Designing a minibinder against a Methanolobus Mn-dependent transcriptional regulator

How can a small protein grip a helical surface where greasy and aromatic side chains lie among lysines and arginines? It must shield the nonpolar groups from water without stranding a charge. That is the problem posed by this Mn-dependent transcriptional regulator from Methanolobus.

Target sequence: MTTLWEHLPFLWISRFEIIFDGMKYFSIVKKVKAGWMMLSRKAENYLKAIMTIESEKGYARIKDIAGAMNVRAPSATEMVKRLDKEGYVSYVKYGSVNLTSKGNNVARIAENRHDHLKSLLMDIIHVPESIAEKDALVLEQQLHDVTIEKMKKYVRSRRPGH

Starting binder: PLTEEEEEEIKKQEVLREVLELIKEAKEKTRRLIADPKTSPENKRLYREILGGLSDIRDVVIYNPEVFNLNDARQLREAMRDLNRKLDRALQ

A model of the two together, with the target as the first chain:
Amino acid sequence: MTTLWEHLPFLWISRFEIIFDGMKYFSIVKKVKAGWMMLSRKAENYLKAIMTIESEKGYARIKDIAGAMNVRAPSATEMVKRLDKEGYVSYVKYGSVNLTSKGNNVARIAENRHDHLKSLLMDIIHVPESIAEKDALVLEQQLHDVTIEKMKKYVRSRRPGH
Amino acid sequence: PLTEEEEEEIKKQEVLREVLELIKEAKEKTRRLIADPKTSPENKRLYREILGGLSDIRDVVIYNPEVFNLNDARQLREAMRDLNRKLDRALQ
């Protein structure tokens, strides 16, 4: 029997399924996929925080980012270095962090998701703004993109023309 | 004294450190397969996906370990051992 990695059309199989020989480690594949999605959301939250700090101060420092993310400075440094390596931010030795064009695009998309979830909570469910802000963050971290997109479509179909 | 939950967390972190070492080893072997001129272009593409996936798994372990319980960490360790054995065979 050939291994999964020798014969697969690449576009259809996730890299985790290739590594884990799909069926043998099925339960851990699901956990890794979930963890990766949550990590991707965490990275997006960093980019949103940096975007906000840039709009207020012109650049971000590790200290500012750590505060906004409610993490310790070493944790923020690790994520910023990862984002820099992947081309989402530009990180300079003195802790100056700015979004690249790529990072800014991702931050804007993530902000739109947040805003749609917050609007649903406030306008449809009638949650107070401060609570809706916090709960929208929780929802976007836990929900799949398809769920959020269907919720967004639902809200748009229910909004009255005014 | 440590609670059962605290002791399990310590054991989990020990297993995850082993996983990180196995990932490092697997990445090195995968890079050698990519660099090997005898490796077909199709297999180089596959190995690049493995390399990327190993980096993603490493990042989950480092930045989001709470998705794993101790049993999950042990399964992940066994999966990485299996991958390393497959990579060793491919390097022969």

Every structure and outcome here is computed, and none comes from a binding measurement. Each round makes its swaps in the parent sequence, meaning the best design so far.

1. What comes of aspartate in place of the binder's Asn69? Prediction: The modelled interaction is essentially unchanged. This loop asparagine only grazes the target's Lys31, and aspartate finds no lasting partner despite its complementary charge. The parent sequence stays.

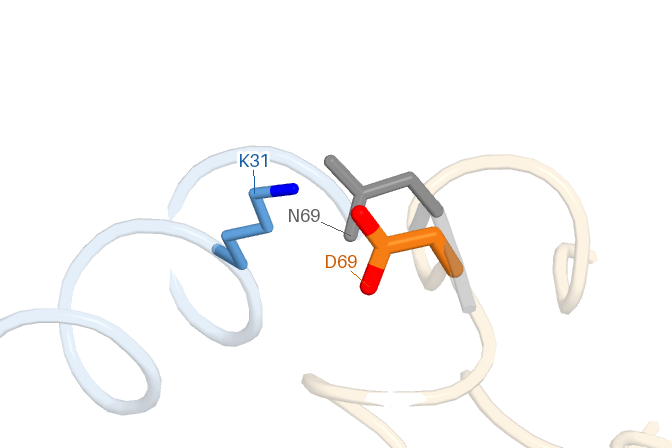
Aspartate in place of Asn69 near target Lys31, with the old side chain gray, the new one orange and the target blue. The close-ups each come from a single predicted structure, whose polar contacts are dashed; the discussion ignores those that don't recur across predictions.

2. How does the binder fare with glutamine in place of Phe68? Prediction: It is predicted to bind far worse, and the swap is dropped. The phenylalanine reaches from a loop to the target's Ile28, Lys31 and Val32. With glutamine, the binder cannot be placed reliably, which suggests that this largely nonpolar patch needs a hydrophobic cover.

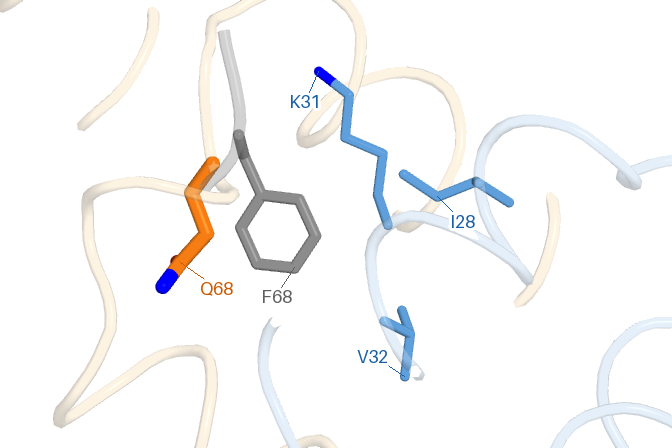
Glutamine in place of Phe68, overlaid on the earlier pose, with target Ile28, Lys31 and Val32.

3. What about threonine in place of Gln75, in the binder's third helix? Prediction: The variant is about level by the score. Glutamine hydrogen-bonds to the target's Ser27, while the shorter threonine rests against target Tyr25. One contact may offset the other, and the parent sequence stands.

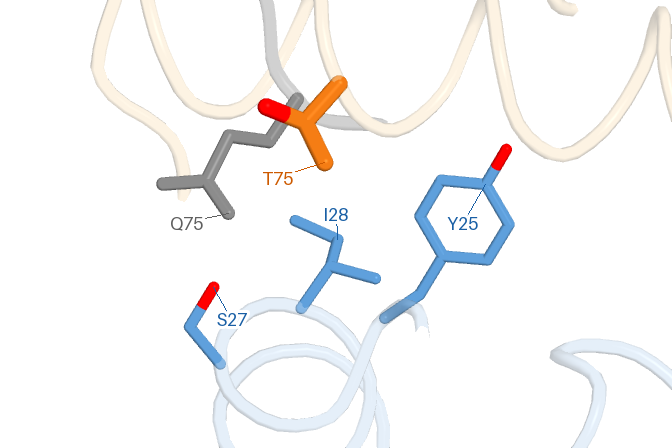
Threonine in place of Gln75, with target Tyr25, Ser27 and Ile28.

4. What follows from tryptophan in place of Glu49 and tyrosine in place of Val60, both in the second helix? Prediction: The pair is predicted to impair binding severely and is discarded. Glu49 forms a salt bridge with the target's Arg15, and Val60 fits against target Gly35 and Trp36. The variant has no dependable docking position. A large ring may crowd the valine's site, but the two swaps cannot be judged separately.

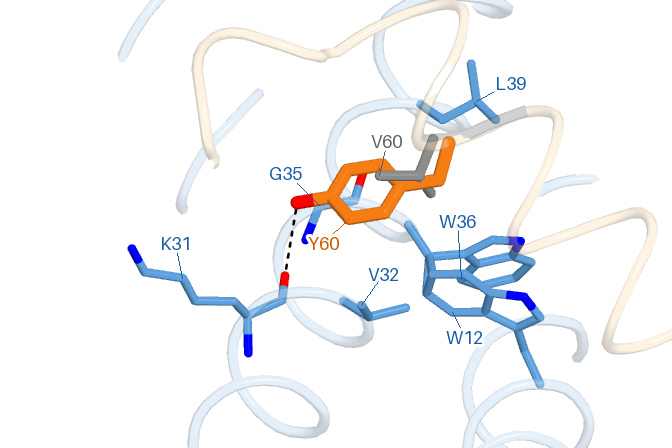
Tyrosine in place of Val60, with nearby target residues including Gly35, Trp36 and Leu39.

5. What happens with valine in place of Leu46 and asparagine in place of Ala79? Prediction: The modelled interaction gets much weaker, so neither is kept. Leu46, in the second helix, touches the target's Trp5 and Ile18; Ala79, in the third, nestles against target Phe20 and Tyr25. The variant's placement is uncertain. Shorter reach at 46, a polar amide against the rings, or both could be responsible.

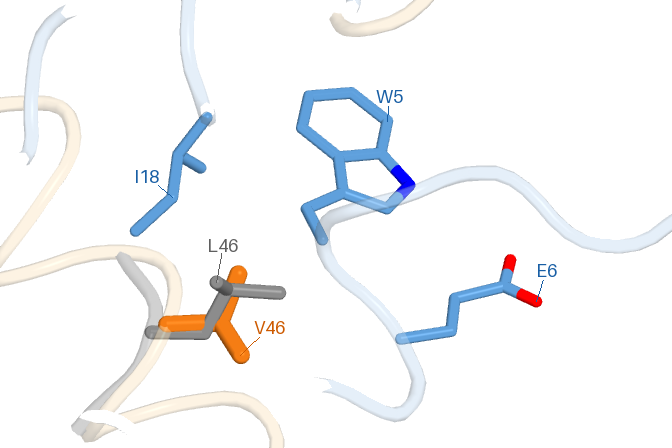
Valine in place of Leu46, overlaid on the earlier pose, with target Trp5, Glu6 and Ile18.

6. What does arginine in place of Glu49 do? Prediction: The binder is predicted to bind about as well as before. The salt bridge to target Arg15 goes, but the arginine hydrogen-bonds to target Ser14 and lies against Ile18. Binder Asp56 also shifts its packing from target Phe16 to Trp12. The bridge thus seems replaceable, though the swap is not adopted.

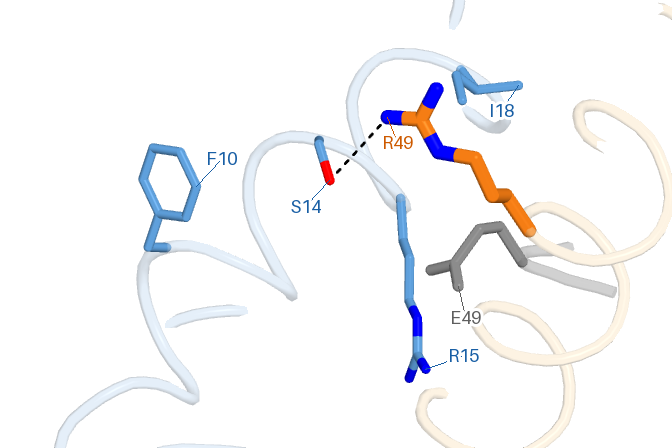
Arginine in place of Glu49, with target Ser14, Arg15 and Ile18.

7. What is the effect of aspartate in place of the binder's Glu78? Prediction: Modelled binding hardly moves. Glutamate in this third-helix position brushes the target's Tyr25, and aspartate sits against it more steadily. That contact apparently adds little, and the parent sequence remains.

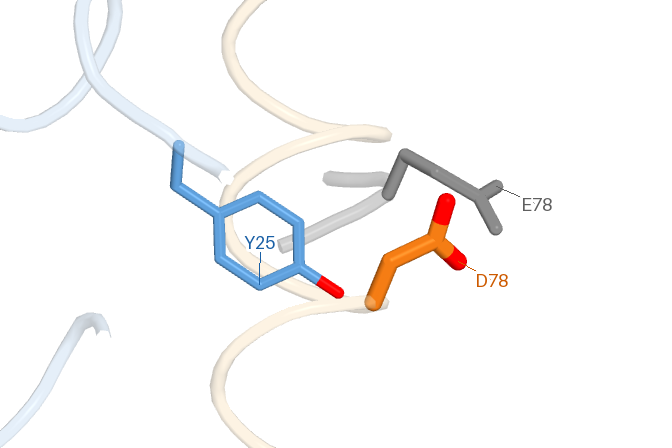
Aspartate in place of binder Glu78, beside target Tyr25.

8. And isoleucine in place of Leu87, further along that helix? Prediction: The score shows no real difference. Neither isomer keeps in contact with the target, so moving the branch point probably matters little to the interface. Leucine stays.

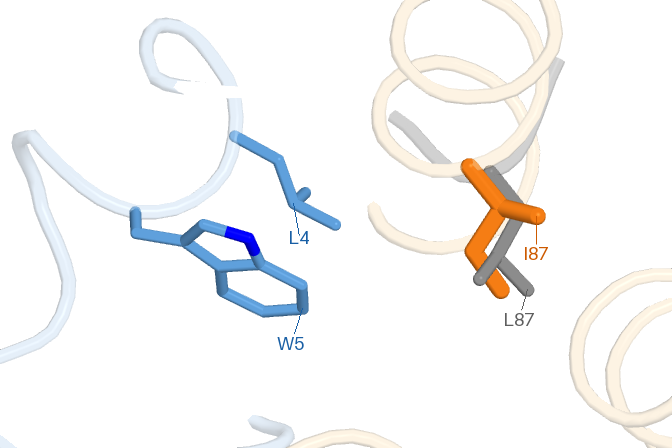
Isoleucine in place of Leu87, with target Leu4 and Trp5.

9. How do tryptophan in place of Gly53 and tyrosine in place of Val67 fare? Prediction: Together they are predicted to impair binding, and both are set aside. Gly53, in the second helix, lies just within reach of the target's Arg15, Phe16 and Ile19. Val67, in the loop, meets target Gly35 and makes a backbone hydrogen bond to Lys31. No trustworthy arrangement emerges for the variant, perhaps because one or both rings lack room.

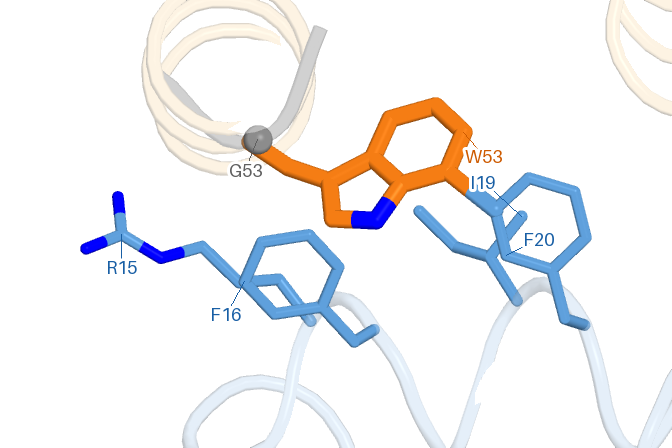
Tryptophan in place of Gly53, with target Arg15, Phe16, Ile19 and Phe20.

10. What comes of threonine in place of Asn64, in the loop? Prediction: The modelled interaction gets stronger. Threonine preserves asparagine's hydrogen bond to the backbone of target Gly35 and adds packing against Gly35, Met38, Leu39 and Lys42. Binder Glu66 and Val67 now reach target Met38, and Glu66 forms a salt bridge with Lys42. A hydroxyl paired with a methyl group plausibly satisfies both the backbone and its greasy surroundings, seating the loop more closely. This variant becomes the parent sequence.

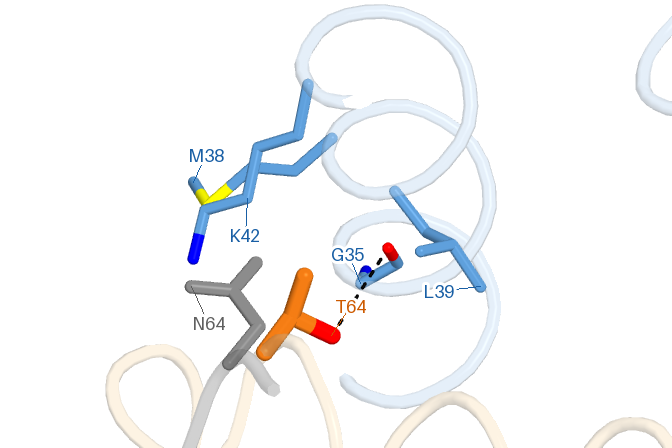
Threonine in place of Asn64, with target Gly35, Met38, Leu39 and Lys42.

11. What about glutamine in place of Glu49 with phenylalanine in place of Tyr63? Prediction: The variant is superior by the score. Glutamine gives up the salt bridge to target Arg15 and only skims the surface. Phenylalanine, at the end of the second helix, retains tyrosine's contacts with target Leu39, Glu78 and Arg82 and its backbone hydrogen bond to Lys42, and it adds Met79. Losing the hydroxyl may suit this partly greasy pocket, although neither swap is tested alone. Both are carried forward.

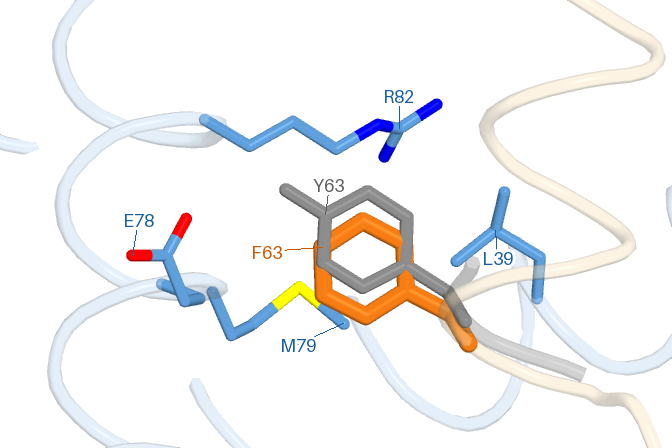
Phenylalanine in place of Tyr63, with target Leu39, Glu78, Met79 and Arg82.

12. What follows from leucine in place of Asp72 and lysine in place of Ala79, both in the third helix? Prediction: This design is predicted to bind much worse and is not retained. Asp72 touches the target's Ile28 and pairs with Lys31, a salt bridge leucine cannot make. Lysine brings length and charge to where alanine meets target Phe20 and Tyr25. Either could explain why the binder no longer settles into a credible position.

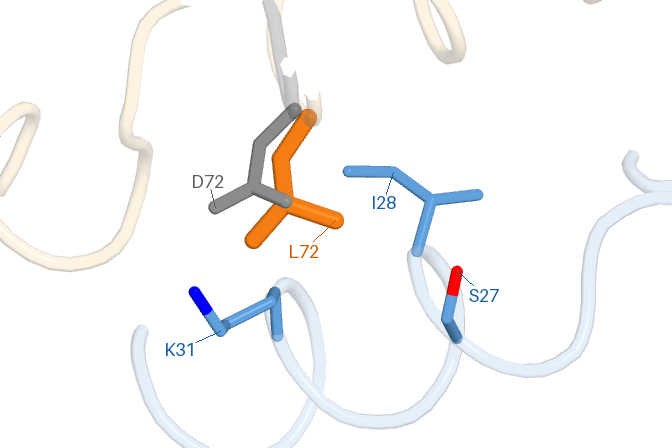
Leucine in place of Asp72, overlaid on the earlier pose, with target Ser27, Ile28 and Lys31.

13. How does histidine in place of Asp56, in the second helix, compare? Prediction: Modelled binding holds roughly steady. Aspartate bridges to the target's Arg15 and touches Phe16 and Trp36, whereas histidine lies against Trp12 and Trp36. Ring packing may compensate for the lost charge pair. The parent sequence is unchanged.

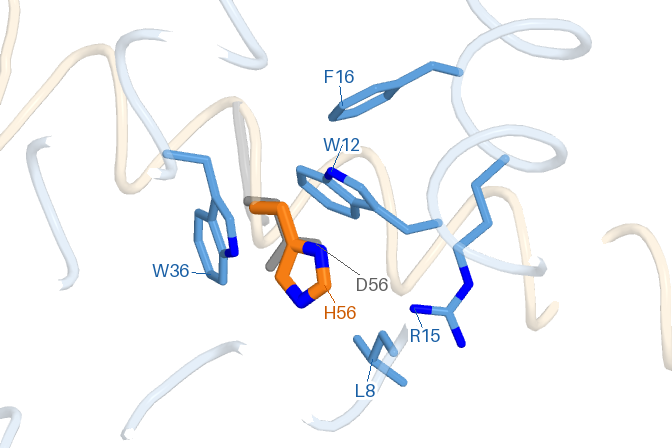
Histidine in place of Asp56, with target residues including Trp12, Arg15, Phe16 and Trp36.

14. What happens with methionine in place of Asp59 and histidine in place of Leu83? Prediction: The pair is predicted to improve binding. In the second helix, methionine trades a salt bridge with target Arg82 for packing on Met79 and Arg82, while binder Asp56 takes over the bridge. In the third, leucine scarcely reaches target Ile19, but histidine packs against it and hydrogen-bonds to its backbone. These gains seem to outweigh the loss of binder Asp72's contact with target Ile28 and binder Lys86's bridge to target Asp21. The credit cannot be divided, and both swaps enter the parent sequence.

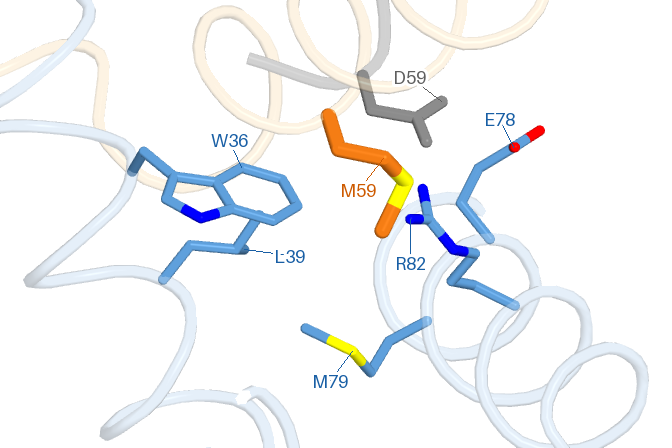
Methionine in place of Asp59, with target residues including Leu39, Met79 and Arg82.

15. What does glutamate in place of Gln75 do? Prediction: The two designs are comparable by the score. The hydrogen bond to target Ser27 gives way to packing on Tyr25 and Ile28. As with threonine, the exchange appears even, and glutamine stays.

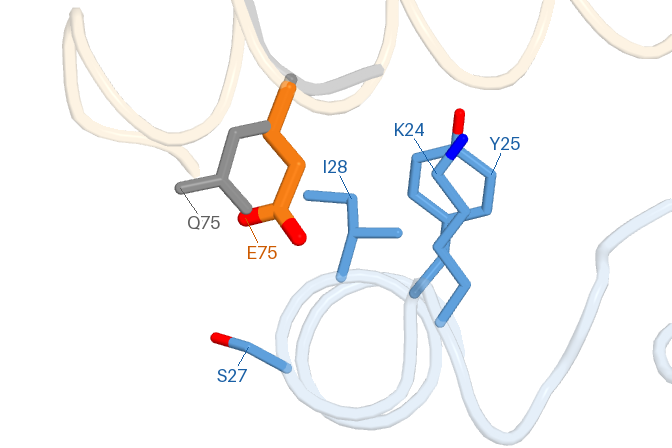
Glutamate in place of Gln75, with target Lys24, Tyr25, Ser27 and Ile28.

The best design comes from round 14 and carries Gln49, Met59, Phe63, Thr64 and His83. It is predicted to bind far better than the starting binder, with a confidently modelled interface.

Final binder: PLTEEEEEEIKKQEVLREVLELIKEAKEKTRRLIADPKTSPENKRLYRQILGGLSDIRMVVIFTPEVFNLNDARQLREAMRDHNRKLDRALQ

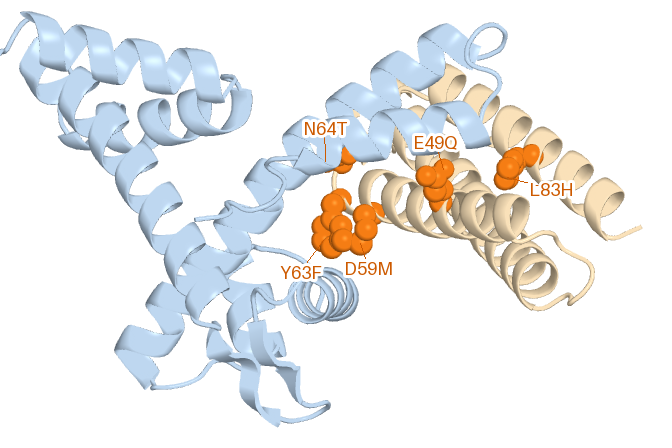
The final complex, with the target pale blue, the binder pale orange and the changed side chains as orange spheres.

For this target, the predictions favor a broad nonpolar contact. Binder Leu46, Ile50, Leu54, Ile57, Leu76 and Met80 cover the target's Ile18, Ile19 and Phe20, though most are never varied here. The clearest single-swap evidence supports the binder's hydrophobic Phe68 over target Ile28 and Val32, and its Thr64, which both packs and hydrogen-bonds at target Gly35. With less certain individual credit, the predictions also favor nonpolar side chains at binder positions 59 and 63, facing target Met79, and a histidine at 83 that reaches the target backbone.

Binder positions 69, 75, 78 and 87 tolerate the swaps tried, and the salt bridges to target Arg15 appear negotiable. The predictions argue against a polar side chain like glutamine at 68. From paired swaps only, they also counsel against large rings at binder positions 53, 60 and 67, larger polar residues at 79, shortening Leu46, and removing the charge of Asp72.